How does an antibody grip a surface where charged and greasy side chains sit side by side? This site on a 4'-phosphopantetheinyl transferase superfamily protein from Myxococcota mixes helical arginines with acidic residues and aromatic rings. All structures and changes in binding described here come from computation, not experiment.

The target sequence is: MSLAGVGGLGLDVVGLSRFERLLARSPAFAERYFTPQERHRCRAAARPSDAFATTFAVKEAWLKALGVGVLDGIALEELDVVLDRHHATIHTAGGAAARQGARVSMAAWARDHERAWAVVVLV

The starting antibody Fv is: VH: EVQLVESGAEVKKPGSSVKVSCKASGGTYRYYDDTWVRQAPGQGLEWVGGFIQELGEANYAQKFQGRVTITADESTSTAYMELTSLTSEDTAVYYCARELDNADTIEVPWGQGTLVTVSS VL: DIQLTQSPSSLSASVGDRVTITCQASQDIYKSLNWYQQKPGKAPNLLIYDADRLQTGVPSRFRGSGSGTDFTFTISSLQPEDIATYYCQQDLKYPNTFGQGTRLEIK

Co-folded model of the target and the binder:
């Protein structure tokens, strides 16, 4: 069954402990995959590494909603994710906006003590 | 189950190079971090370097900087560690280990070790 | 680099004894401390990650605790198969340093 207007679906999960170590081992990771605005918001969070991990899970779910696997040629800096209670707003620019086209993203996330989960639907 | 199988033992002359391979098989995982560790006879574990798959980036312990290169070939699921300008102090068993990004369990498979002997 | 100091360097204990090994980090590593067991001629085997989380399939007699700079590894009732060298390792920052190891023997 297909739904009119549904253009993609993506789900992602990120391990919180591994992500914390990744950020600590490579300062370049945050610079490469997050916007300045995302970094500012995540660093102000009560658990910054958890906020970074959740944001990344949303970005990865967005990539999956456009297609399977990692999309070459999209700079994740072209996505600016704002986390709210149970959902996220994804702002696109440049090539990411062009690839999403007229579709609108809808995103939700959840987190437990070990993992962050995200779902993105393109409609 | 993910398994790591390393290349066979090597005997080398001082000044030469060695390249140890580490082939991963089995399992399904999205991302990984590789770690290369060595152990000289009767000694403890020494970190040689690591590889962050998401970045395609290797990092090395200072004492090996300039002599070691760690790479991964995704098409063959094989990691490599090459060490140049060998001396007798490089005689050791070299291990690869891979931390897997698997939401179900924590898995860090290790290779069986590769003995590299450097003798004049 | 972050240095890890294990104590003791070696110890002998009887089957059934409680065994305690400590690991001290030269700077705050939060809970990014792992415990490995290595039997002679074998690769290291992860027992405990994130200071206090038991790897799947590892017997419950093994336990880890601590955070910051001071960490403890305990075997609640030593078994014959626990003869090994035990290493702590920090994996917060590169280089992912190891402690010098603790050789455990059965009396």

Numbering runs sequentially along each chain. Antibody residues carry VH or VL, and all others belong to the target. Each candidate is one mutation away from the reference, the best design so far, and is compared with it.

VH L55, in CDR-H2, rests against F29 and Y33. What does VH L55Q do? The candidate ranks lower and is set aside. It has no reliable pose, so its contacts are unknown, but a polar amide probably suits these aromatic rings less well than a hydrocarbon does.

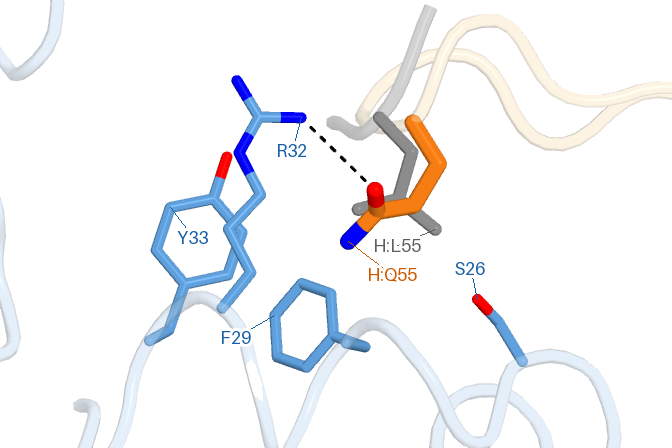
VH L55Q beside S26, F29, R32 and Y33, with the old side chain gray, the new one orange and target residues blue. Only one of the repeated predictions is pictured each time, with dashes for its possible hydrogen bonds; only those that persist from model to model count as bonds in the text.

VL N96, in CDR-L3, only grazes R25. How does VL N96Y fare? It is computed to be unfavorable, and the model cannot place the antibody with confidence. The ring may be too bulky here, though there are no contacts to confirm this.

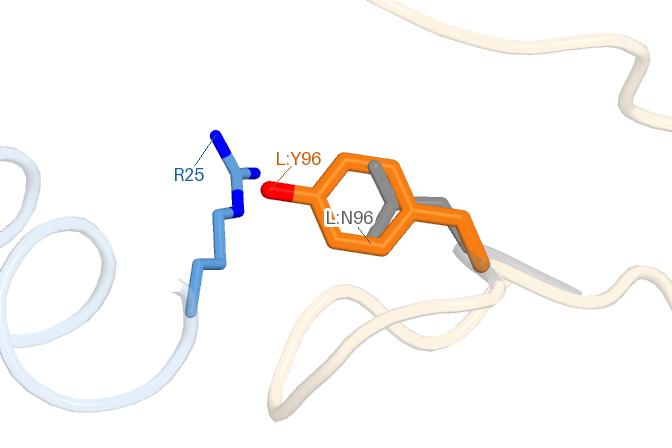
VL N96Y near R25, with the variant overlaid on the earlier design's pose.

VH D33, in CDR-H1, forms salt bridges with R18 and R25. What follows from VH D33N? The result is a predicted loss, with no dependable pose. Asparagine keeps the shape but drops the charge, which the starting design may need to settle against the arginines.

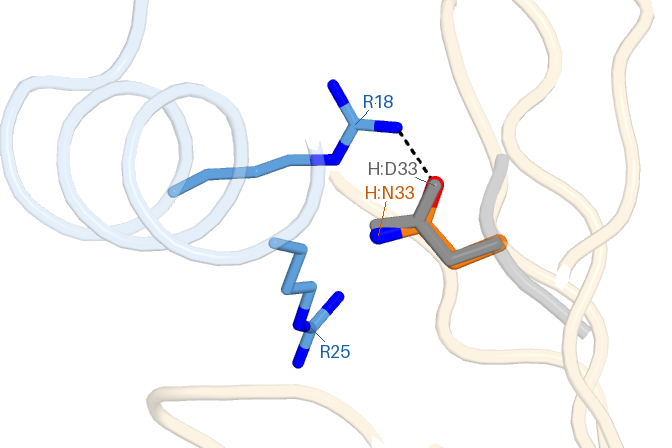
VH D33N with R18 and R25.

VH D101, in CDR-H3, lies against R18. Where does VH D101Y rank? It scores below the reference, and its placement is uncertain. A small acid plausibly fits beside this arginine better than a large neutral ring.

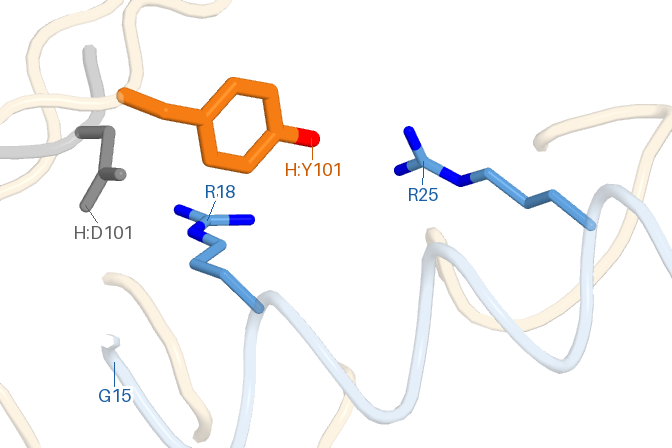
VH D101Y with G15, R18 and R25.

VL Y30, in CDR-L1, has no lasting contact with the target. What comes of VL Y30H? A large predicted gain makes this candidate the reference. The histidine hydrogen-bonds to E20, while VH I52 loses its contact with L22. The shorter ring likely puts a hydrogen-bond donor where the carboxylate can use it.

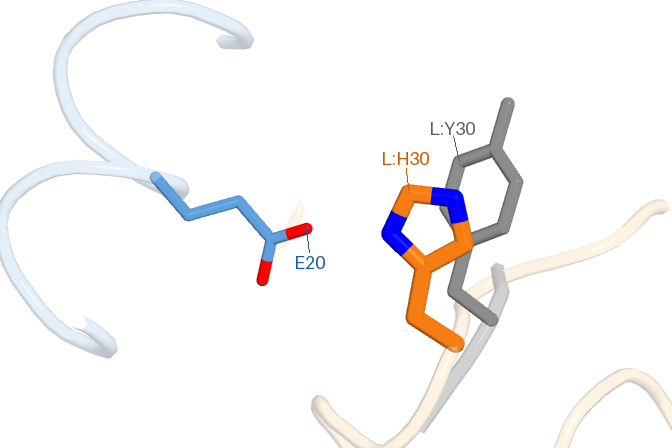
VL Y30H and E20.

VL Y94, in CDR-L3, leans on R25. What is the effect of VL Y94D? The candidate ranks far lower and yields no trustworthy pose. An aromatic ring can lie along an arginine's chain and flat guanidinium group, and a short acid apparently cannot replace that surface despite its complementary charge.

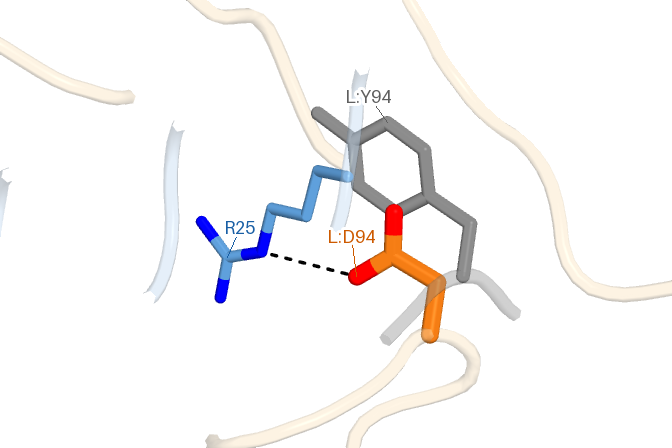
VL Y94D and R25.

VH I106, in CDR-H3, just brushes R21. How does VH I106Y compare? The two score about level, so isoleucine stays. Tyrosine also only skims R21, suggesting that this position lies at the margin of the interface.

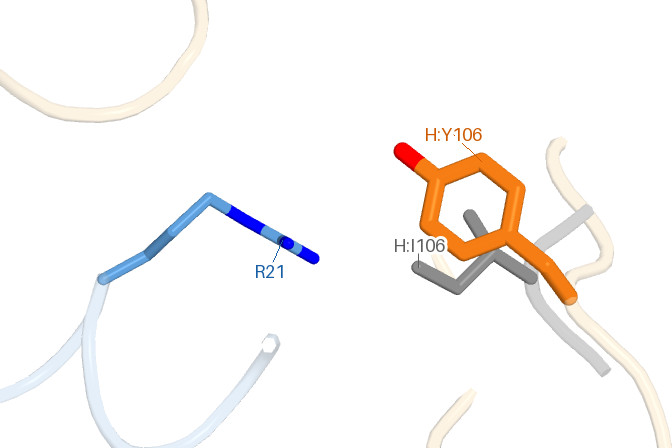
VH I106Y and R21.

VH D33 still bridges R18 and R25. What does VH D33N do with VL H30 present? This time the ranking hardly moves, and aspartate is retained. Asparagine hydrogen-bonds to R25, and VH E99 gains a salt bridge to that arginine. A neighboring acid and the added E20 contact may together cushion a mutation that the starting design tolerated poorly.

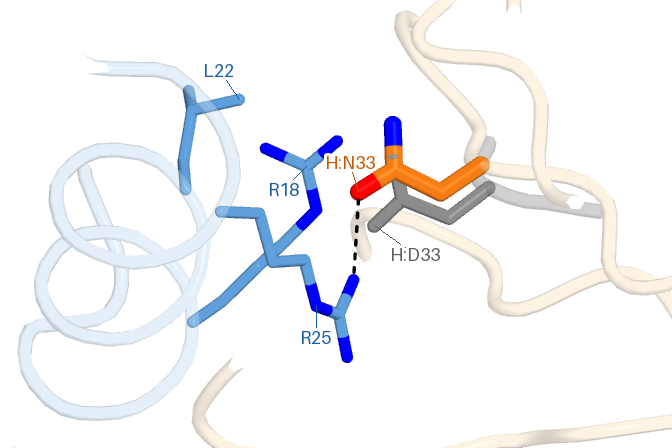
VH D33N with R18, L22 and R25.

VL D91, in CDR-L3, packs against R21, forms a salt bridge with it and makes a backbone hydrogen bond to R25. What happens with VL D91S? Predicted binding is essentially unchanged, and the reference stands. Serine keeps only the backbone bond, while VH D104 gains a salt bridge to R115. The lost charge may be dispensable because other acids also serve R21.

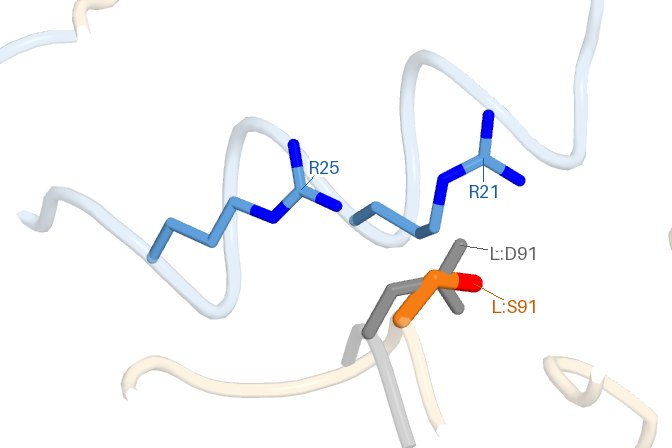
VL D91S with R21 and R25.

Starting from the same aspartate and its contacts with R21 and R25, how does VL D91F fare? It is inferior by the score. Phenylalanine packs against R21 and preserves the backbone bond, and VH E99 gains a bridge to R25. Since serine also lacks the charge, the likelier problem is a bulky, nonpolar ring among charged groups.

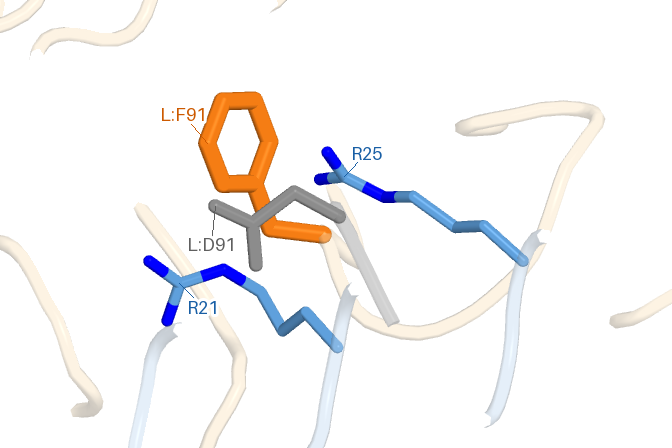
VL D91F with R21 and R25.

VH D104, in CDR-H3, makes only glancing contact with R115. What does VH D104Q bring? The candidate roughly ties with the reference and is not adopted. Glutamine touches R115 just as lightly, so the charge here seems to contribute little.

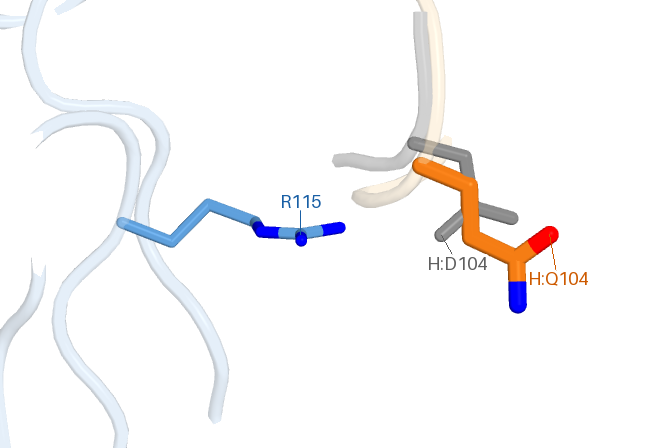
VH D104Q and R115.

VL D91 remains paired with R21 and backbone-bonded to R25. Where does VL D91A land? It ranks about even, and aspartate stays. The R21 contacts disappear, the backbone bond survives, and VL N96 gains a hydrogen bond to R25. Together with serine and phenylalanine, this suggests that small size matters more here than charge.

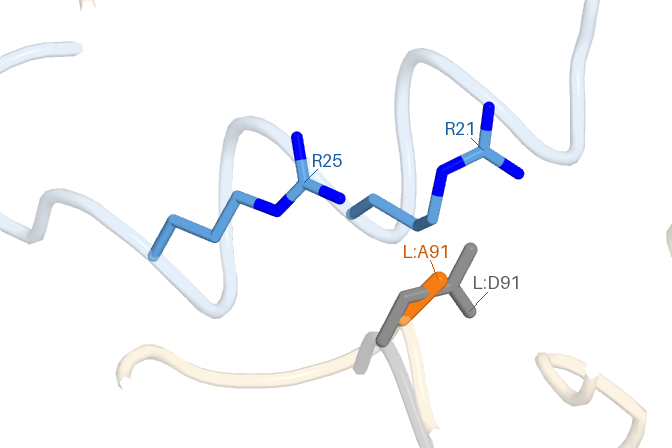
VL D91A with R21 and R25.

VH L55 now packs against F29 and R32. What is the outcome of VH L55V? It is computed to be favorable and becomes the reference. Valine touches only F29, but VH Y31 now meets F56 and VH I52 meets R25. Unlike glutamine, valine stays nonpolar, and its shorter reach may let neighboring residues settle closer.

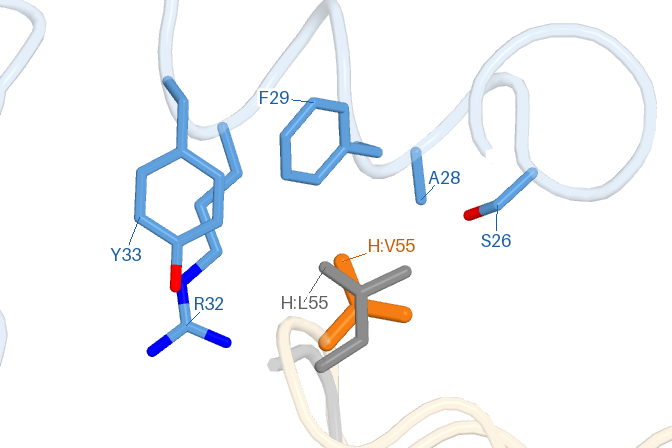
VH L55V with S26, A28, F29, R32 and Y33.

VL H30 hydrogen-bonds to E20. What does VL H30F do? The candidate scores below the reference, so histidine is kept. Phenylalanine, like the original tyrosine, finds no stable contact. A ring alone seems insufficient without a well-placed donor for E20.

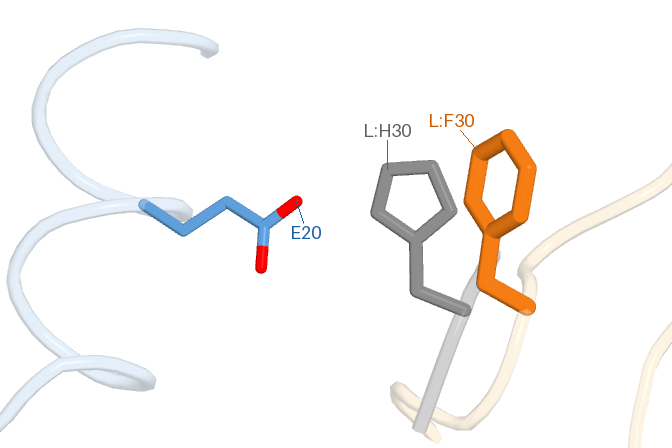
VL H30F and E20.

VH E54, in CDR-H2, forms a salt bridge with R18, packs against F29 and makes a backbone hydrogen bond to Y33. How does VH E54M compare? It is superior by the score and takes over as the reference. Methionine gives up the salt bridge but packs against F29, Y33 and F56, with backbone bonds to R32 and Y33. VL D50 also picks up a bridge to R21, as seen in the starting design. A flexible, nonpolar chain probably suits this aromatic cluster better than a carboxylate, which is costly to strip of water.

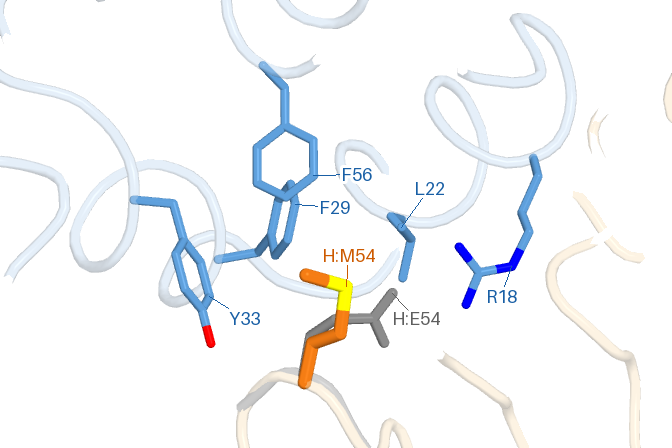
VH E54M with R18, L22, F29, Y33 and F56.

VH D101 still lies against R18. What does VH D101Y do alongside the altered CDR-H2? Again there is a predicted loss, and aspartate stays. Tyrosine packs against R18, but the salt bridge from VH D33 to R18 is gone. The ring may disturb the arginine's position, which could also account for the earlier result.

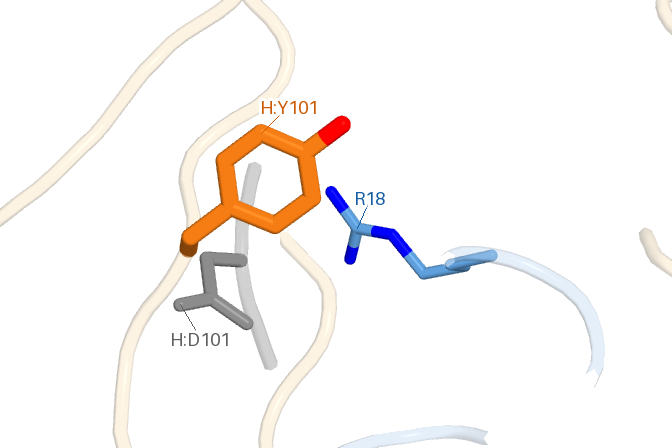
VH D101Y and R18.

VH I106 continues to graze R21. How does VH I106Y fare in this background? It is computed to be about neutral, leaving the reference in place. Tyrosine scarcely reaches R21, and although VH E99 gains a bridge to R25, that extra contact brings no clear predicted benefit.

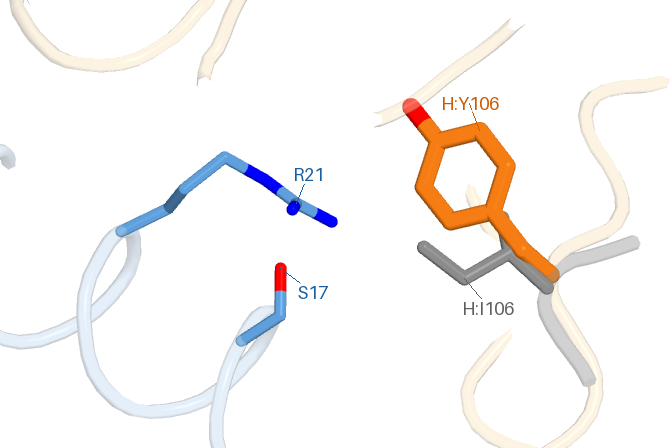
VH I106Y with S17 and R21.

The best design overall carries VL Y30H, VH L55V and VH E54M. It ranks far higher than the start, and its interface is modelled with confidence.

Its sequence is: VH: EVQLVESGAEVKKPGSSVKVSCKASGGTYRYYDDTWVRQAPGQGLEWVGGFIQMVGEANYAQKFQGRVTITADESTSTAYMELTSLTSEDTAVYYCARELDNADTIEVPWGQGTLVTVSS VL: DIQLTQSPSSLSASVGDRVTITCQASQDIHKSLNWYQQKPGKAPNLLIYDADRLQTGVPSRFRGSGSGTDFTFTISSLQPEDIATYYCQQDLKYPNTFGQGTRLEIK

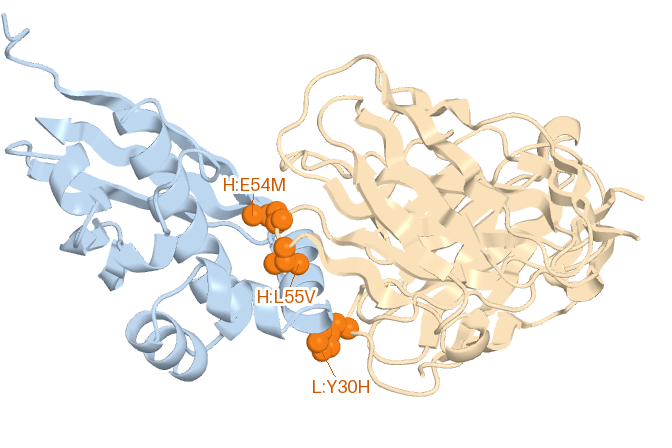
The whole final complex, with the target pale blue, the antibody pale orange and side chains that differ from the start as orange spheres.

The predictions favor a binder that meets each patch of this target with its own chemistry. The aromatic cluster of F29, Y33 and F56 calls for nonpolar partners: methionine at VH 54 and compact valine at VH 55. E20 favors a well-placed hydrogen-bond donor, histidine at VL 30. R25 favors the ring of VL Y94, and R18 the small acid VH D101. The charge of VH D33, which bridges both arginines, matters in one background but can be spared in another. VL 91 accepts small side chains, charged or not, while VH 104 and VH 106 are indifferent to the replacements tried.

Other modelled contacts were not probed by mutation. They include VH R30 with D12 and E60, VH Y31 with E60, VH E99 and VL D50 with R21, and VL R53 with E114.

The predictions argue against large rings at VL 91, VL 96 and VH 101, glutamine at VH 55, and tyrosine or phenylalanine at VL 30. Above all, they disfavor trading VL Y94 for aspartate: even on an arginine-rich surface, covering an arginine can be worth more than offering it another negative charge.